The surface that this nanobody covered on its target, a CoA-binding domain-containing protein from Veillonella, centred on the C-terminal residues. These offered aliphatic side chains and backbone groups for hydrogen bonding, near a phenylalanine, a proline and several charged residues. All structures and binding outcomes here were computed, and none was measured.

Target sequence: MTPKEALTKKVWAVLGATGRKEKFGYKIYACLRDHGYTVYPVNPNVNEIDGATCYASLHDLPEVPEVVDFVVPEAVGLQALDDCKALGISVVWLQPGADKPAVVAKGKELGLEVIQDCVLVQI

Starting nanobody: EVQLVESGGGLVQPGRSLTLSCAASGFDIDDANFGWYRQAPGKQRELVAAIVGDFIMYADSVKGRFTISRDNAKNSIYLQMNSLRPEDTALYYCAASRRGSGRSYWGQGTQVTVSS

Predicted structure:
């Protein structure tokens, strides 16, 4: 699946979203939201972002996202890939810094569609 | 009409430097996010560097060697490539996403070949 094809999907989650506006996780979340996507922020350490509920895990989302955008360290990303598989989420978008070789390899090993790109450039 | 035109590619020896340029027309570059991408023969296209407002990112393989920058007066984006290696050999593309446009734009690419 190409980045362009993934951007046709309407329901997203941003793993590693944050309320700190200088952070990459905020910029990704806000960009997708502001371009009309349904975007669920996921961060166990954050309760809300810009007035919207931030969810503790992918398991807590009100619907299954079509794409999960990864803005997290390697260890968190490795664990989250198992969650994506278990929840039937087939497309994972790994942002720069979240796309360490082990994360990419595990995503492919699990049979997920792995995208290594930056939403902010492609959107 | 939006256009991105890359230049500055060429054949260079390992350890040398090149500067790639991406000239934008049809929009102001301060309204857009940019990425430099590369594609080597038989490989998928990969993001090398991105600039989003004042936020800058690099692929691990180029970190410390490559620098992305912009010049608003020339409406251009640059990639300074230092300490070039044979594995940097690729067709290099500039890509942009304009605020509010809902799509990305691509240049035609400029070839960089690192060989003795």
């Amino acid at each position: 699946m190409t980045p362009k094809e993934a951007l046709t999907k309407k329901v997203w989650a941003v793993l590693g979203a944050t309320g700190r506006k200088e952070k990459f996780g905020y910029k990704i979340y806000a960009c997708l939201r502001d371009h009309g996507y349904t975007v669920y922020p996921v961060n166990p350490n954050v309760n809300e972002i810009d007035g919207a509920t931030c969810y503790a895990s992918l398991h807590d989302l009100p619907e299954v996202p079509e794409v999960v955008d990864f803005v997290v360290p390697e260890a968190v990303g490795l664990q989250a890939l198992d969650d994506c598989k278990a929840l039937g989420i087939s497309v994972v978008w790994l942002q720069p810094g979240a796309d360490k070789p082990a994360v990419v390899a595990k995503g492919k090993e699990l049979g997920l569609e792995v995208i290594q790109d930056c939403v902010l450039v492609q959107i | 009409e939006v256009q991105l035109v890359e230049s500055g590619g060429g054949l260079v020896q390992p350890g040398r430097s090149l500067t790639l340029s991406c000239a934008a027309s049809g929009f102001d570059i301060d309204d857009a996010n940019f990425g430099w991408y590369r594609q080597a023969p038989g490989k998928q296209r990969e993001l090398v560097a991105a600039i989003v407002g004042d936020f800058i990112m690099y692929a691990d393989s180029v970190k410390g060697r490559f620098t992305i920058s912009r010049d608003n007066a020339k409406n251009s984006i640059y990639l300074q490539m230092n300490s070039l290696r044979p594995e940097d050999t690729a067709l290099y593309y500039c890509a942009a996403s304009r605020r509010g446009s809902g799509r990305s734009y691509w240049g035609q690419g400029t070839q960089v070949t690192v060989s003795s």

Residues were numbered sequentially along each chain. The binder initially used all three CDRs as well as its framework, where Tyr37 hydrogen-bonded to target Asp117 and Gln122, Leu47 lay against target Pro96, and Asp60 formed a salt bridge with target Lys100.

The first step swapped Phe55 to Gly in CDR2, and the variant was predicted to bind far more weakly than the starting design. The ring had rested against target Phe24 and Lys27, and without it no reliable complex emerged. Glycine presumably left that patch uncovered.

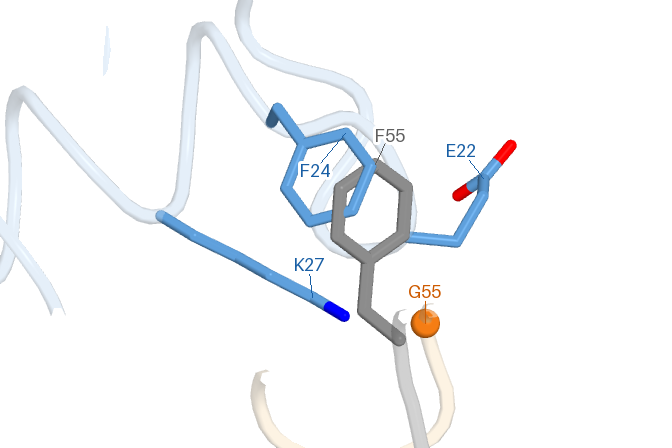
Phe55 to Gly, with the old side chain gray, the new residue orange, and target Glu22, Phe24 and Lys27 blue. Throughout, dashed lines are the polar contacts of just the one model drawn; a bond that most other predictions lack is treated as absent in the text.

Swapping Gly35 to Gln in CDR1 was predicted to impair binding severely. The glycine had only grazed target Val121, and the variant could not be placed with confidence. There may have been no room for a long side chain here.

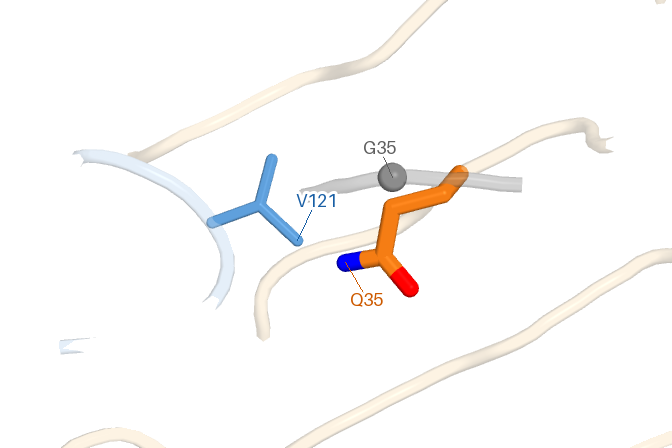
Gly35 to Gln, beside target Val121.

With Ser104 to Met in CDR3, the modelled interface deteriorated sharply. Serine had sat against target Gln122 and hydrogen-bonded to it. Methionine is bulkier and has no hydroxyl, which may explain why the binder's placement became uncertain.

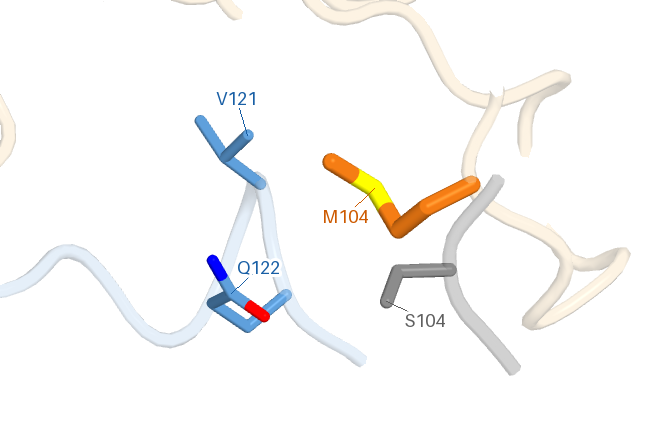
Ser104 to Met, with target Val121 and Gln122.

The next step, Gly102 to Phe in CDR3, was expected to give a weaker binder. Glycine had brushed target Ile123, whereas the ring settled against target His35. Binder Ser104 gained a hydrogen bond to the backbone of target Gln122, but binder Arg103 lost its backbone bond to target Ile123. The loop's adjustment apparently cost more than the new contacts repaid.

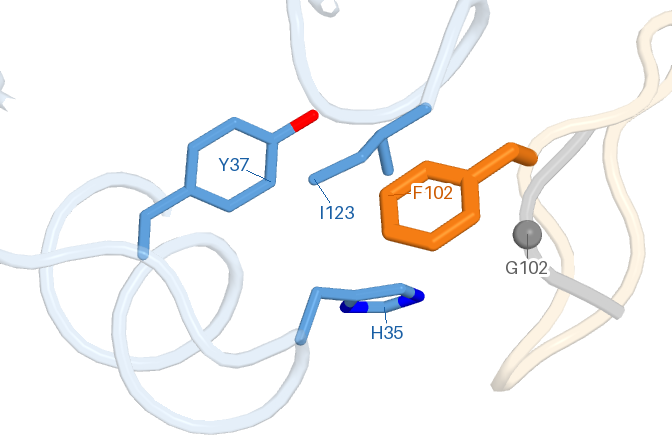
Gly102 to Phe, with target His35, Tyr37 and Ile123.

Changing the neighbouring Arg103 to Asp was predicted to impair binding. The arginine had bonded to target Ile123 backbone to backbone, and the variant had no dependable pose. Aspartate could in principle make the same bond, so that contact alone did not explain the result.

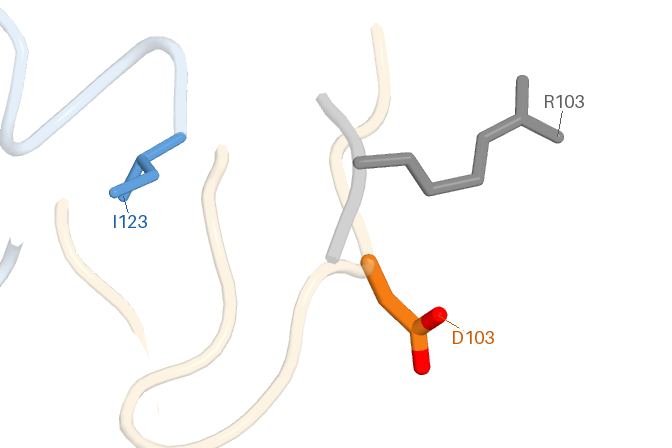
Arg103 to Asp, near target Ile123.

Ala96 to Thr, at the base of CDR3, gave a variant predicted to bind more tightly. Both residues made only marginal contact with target Val121. Binder Ser97, however, shifted its packing from target Val121 to Gln122 and Ile123 and gained a hydrogen bond to the Gln122 backbone. Binder Arg103 lost its backbone bond, and Ser104 its packing against target Gln122. The branched threonine may have helped by reshaping the loop, and this became the best design so far.

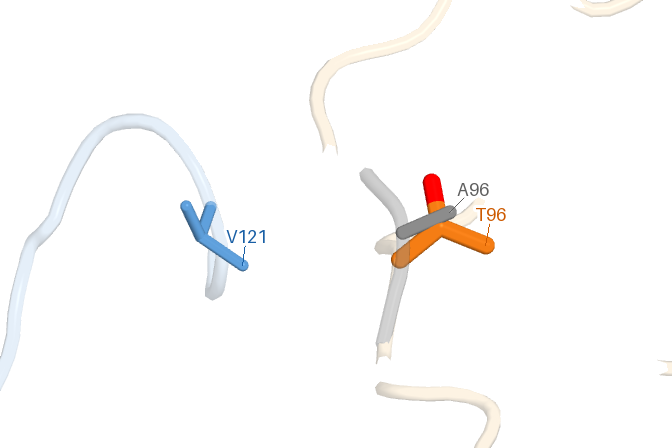
Ala96 to Thr, beside target Val121.

On that Thr96 background, Ser101 to Gly in CDR3 was predicted to weaken binding. Neither residue held a lasting contact, yet binder Ser97 slipped back against target Val121, losing its backbone pairing with that residue and its hold on target Gln122. A more flexible loop may have positioned Ser97 less well.

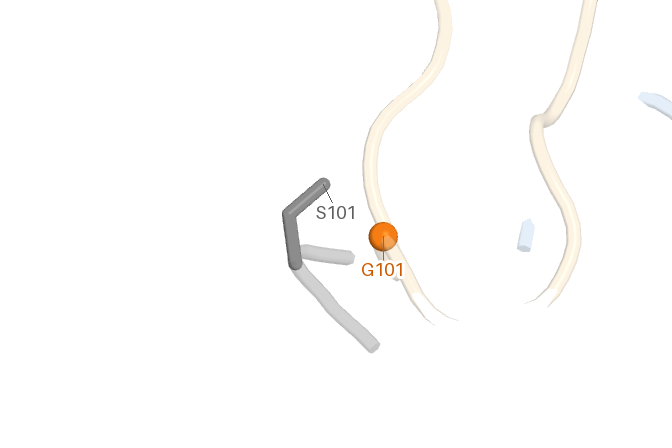
Ser101 to Gly, with the old binder laid onto the new pose and no target residue close enough to draw.

Phe55 to Gly was then tried in the presence of Thr96, and the modelled interface deteriorated. Glycine scarcely reached target Phe24 and Lys27, where the ring had packed. Binder Val52 gained contact with target Phe24, but that small side chain seemed a poor substitute for an aromatic face.

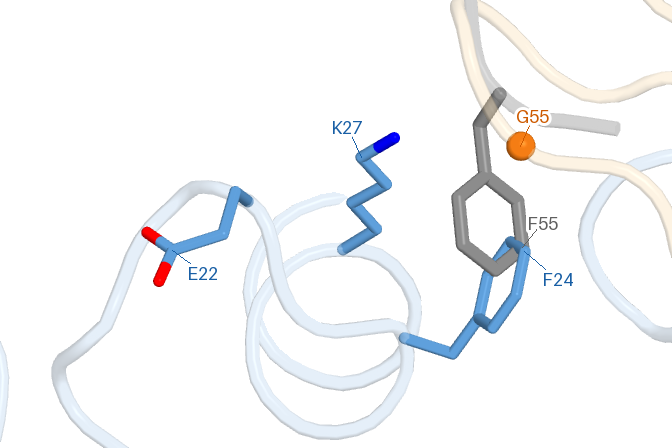
Phe55 to Gly, with target Glu22, Phe24 and Lys27.

Swapping Ser97 to Lys in CDR3 was expected to produce a much weaker binder. Serine had hydrogen-bonded to the backbone of target Val121, Gln122 and Ile123, while the lysine variant found no convincing pose. A short hydroxyl side chain probably suited this close approach better than a long, charged one.

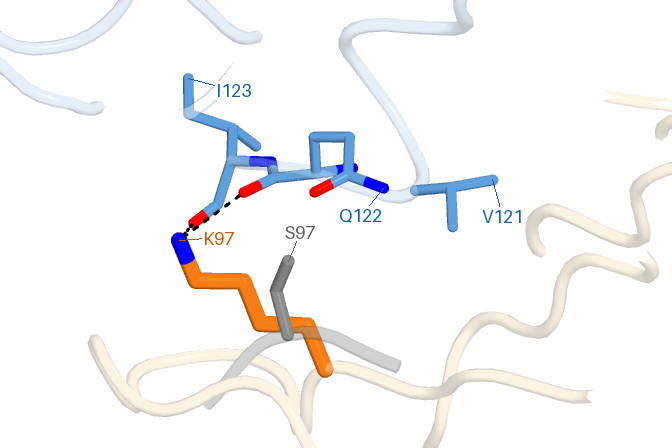
Ser97 to Lys, alongside target Val121, Gln122 and Ile123.

The variant with Asn33 to Leu in CDR1 was predicted to bind far more weakly. Asparagine had both lain against target Leu120 and hydrogen-bonded to its backbone. Leucine is similar in size but lacks the amide, so the loss of a reliable pose suggested that the polar bond mattered.

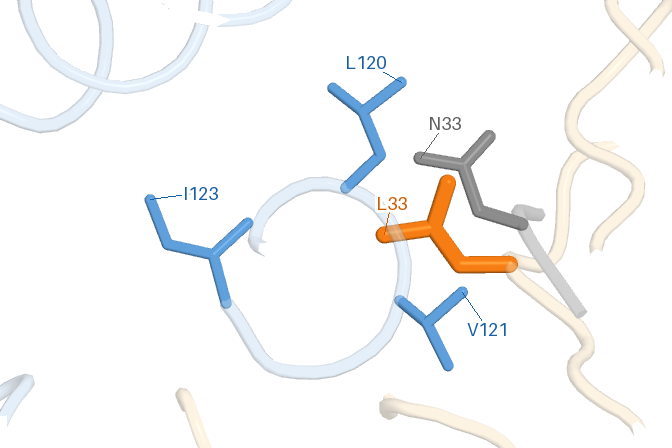
Asn33 to Leu, with target Leu120, Val121 and Ile123.

Met57 to Asn in CDR2 was predicted to impair binding greatly. Methionine had spanned target Phe24 and Pro96, and the variant's position on the target was uncertain. The shorter, polar asparagine was probably a poor match for these nonpolar rings.

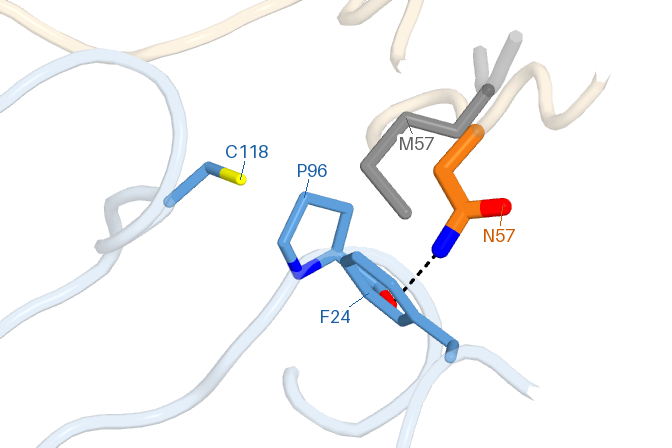
Met57 to Asn, with target Phe24, Pro96 and Cys118.

When the next step changed Ile56 to Ala in CDR2, the modelled interface improved. Neither residue touched the target consistently, so the contacts did not explain the gain, though an effect on the flanking binder residues Phe55 and Met57 was conceivable. Ala56 joined Thr96 in the best design so far.

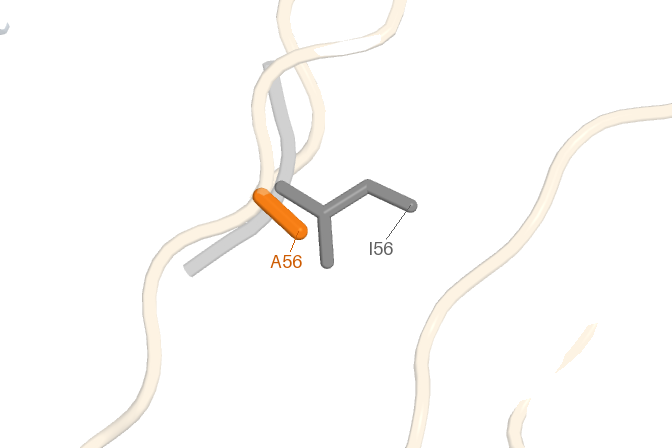
Ile56 to Ala, with no target residue near enough to draw.

Ser97 to Lys, repeated with Ala56 in place, was expected to give a weaker binder. Lysine packed against target Gln122 and Ile123 and bonded to their backbone, and binder Tyr58 gained a backbone bond to target Gly97. However, serine's hydrogen bonds to target Lys4 and Val121 were gone, and a positive charge near Lys4 may have added a penalty.

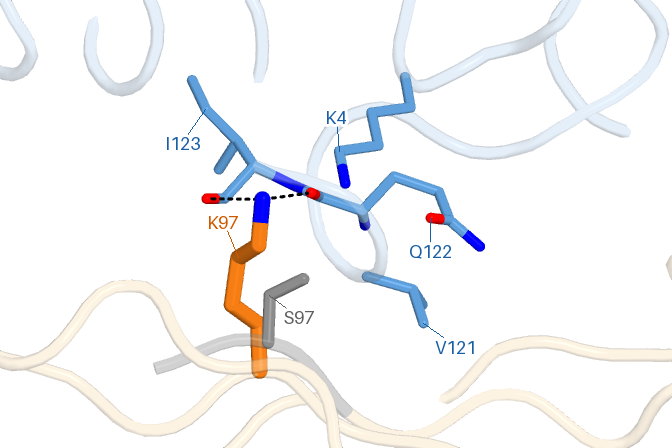
Ser97 to Lys, with target Lys4, Val121, Gln122 and Ile123.

With Ala95 to Trp at the start of CDR3, the modelled interface deteriorated severely. Alanine had lightly touched target Val121, and tryptophan left no trustworthy arrangement of the complex. The large indole probably crowded either the target or the binder's own residues.

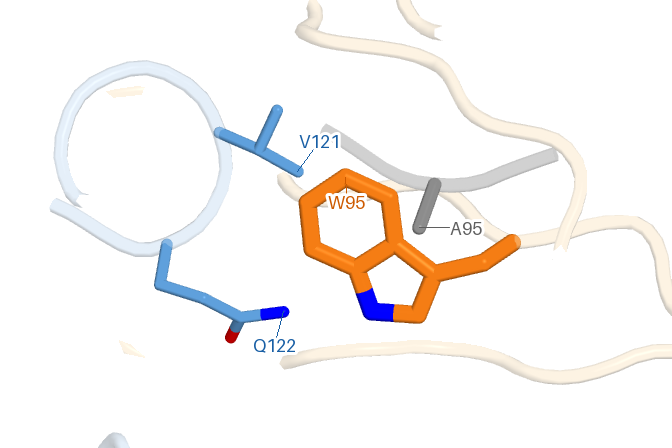
Ala95 to Trp, near target Val121 and Gln122.

Val52 to Ala in CDR2 was predicted to improve binding. Valine had pressed against target Leu120, which alanine only skimmed. Reduced contact did not itself explain the gain, although less bulk may have let neighbouring residues settle more comfortably. Ala52 was carried forward with Ala56 and Thr96.

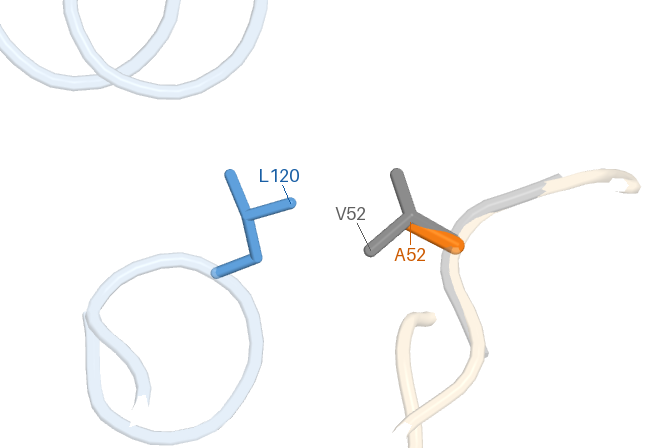
Val52 to Ala, beside target Leu120.

Swapping Arg103 to Gln in CDR3 left predicted binding about the same. By now the arginine only grazed target Lys4, and glutamine made no persistent contact. Target Gln122 lost its packing with binder Ser97 and its hydrogen bond to binder Ser104, at no evident cost. The swap was not kept.

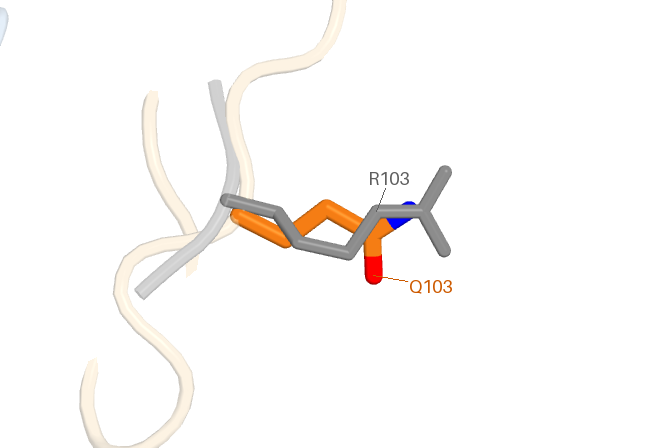
Arg103 to Gln, with no target residue in drawing range.

Phe34 to Leu in CDR1 made little difference to expected binding. Both hydrophobic residues hardly met target Val121, and binder Ser97 traded a hydrogen bond to the target backbone at Val121 for one at Ile123. The exchange seemed roughly even, and Phe34 stayed.

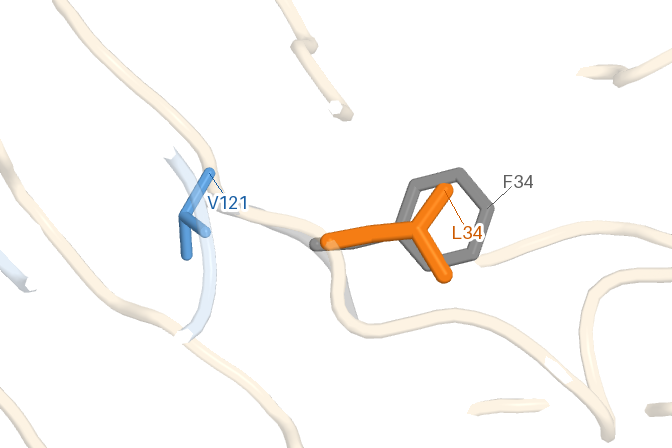
Phe34 to Leu, near target Val121.

The design carrying Ser97 to Arg was predicted to bind much more weakly than the best design so far. Arginine engaged target Gln122 and Ile123 but gave up serine's bonds to target Lys4 and Val121. Binder Ser104 also lost its bond to target Gln122, while binder Ala52 gained packing against target Leu120. As with lysine, a long cationic side chain appeared to disrupt a compact polar network.

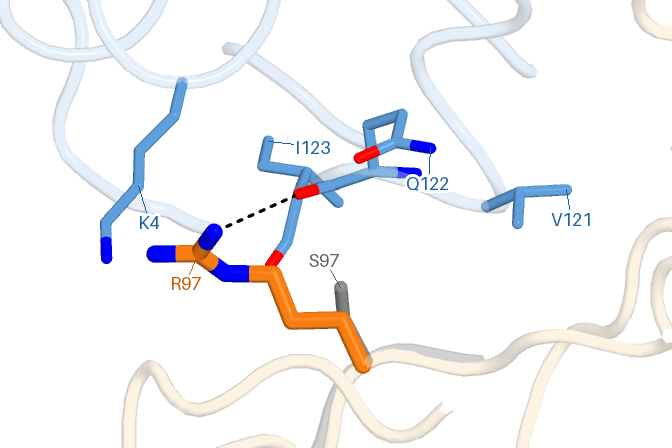
Ser97 to Arg, with target Lys4, Val121, Gln122 and Ile123.

Changing Gly35 to Met in CDR1 was expected to yield a far weaker binder. Glycine's faint contact with target Val121 gave way to an unresolved binding mode. Since polar glutamine and nonpolar methionine fared alike, size was the likelier problem.

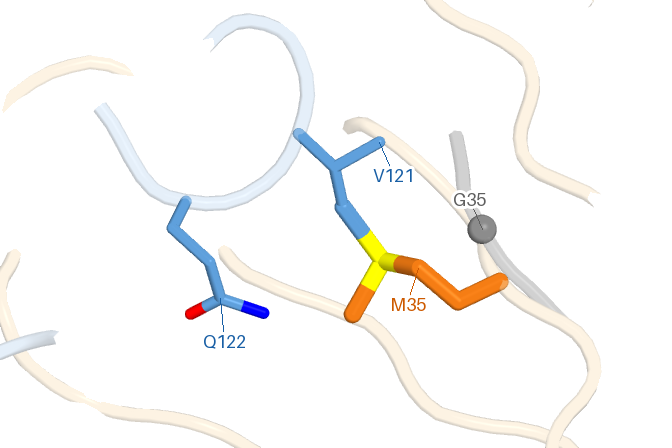
Gly35 to Met, beside target Val121 and Gln122.

The best design overall combined Val52 to Ala, Ile56 to Ala and Ala96 to Thr. It had a confidently modelled interface and was predicted to bind far more tightly than the starting nanobody.

Final sequence: EVQLVESGGGLVQPGRSLTLSCAASGFDIDDANFGWYRQAPGKQRELVAAIAGDFAMYADSVKGRFTISRDNAKNSIYLQMNSLRPEDTALYYCATSRRGSGRSYWGQGTQVTVSS

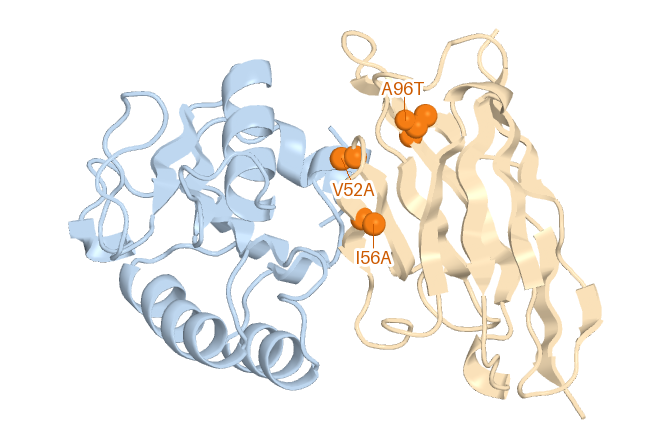
The whole final complex, with the target pale blue, the binder pale orange, and side chains that differ from the start as orange spheres.

Against this target, the predictions favored short polar side chains facing the C-terminal residues. Binder Asn33 bonded to the backbone of target Leu120, Ser97 to target Lys4 and the backbone of Val121 and Gln122, and Ser104 to target Lys4 and Gln122. They also favored large nonpolar side chains in CDR2, with Phe55 against target Phe24 and Lys27, and Met57 against target Phe24, Pro96 and Cys118. Framework Tyr37, Leu47 and Asp60 kept their contacts but were never varied.

Around these anchors, the predictions preferred alanine at binder positions 52 and 56 and threonine at 96, none of which made much direct contact. They argued against bulk at 35 and 95, long basic residues at 97, hydrophobic replacements at 33 and 104, and stripping nonpolar surface from 55 or 57. At the CDR3 tip, they tolerated glutamine at 103 but disfavored glycine at 101, phenylalanine at 102 and aspartate at 103.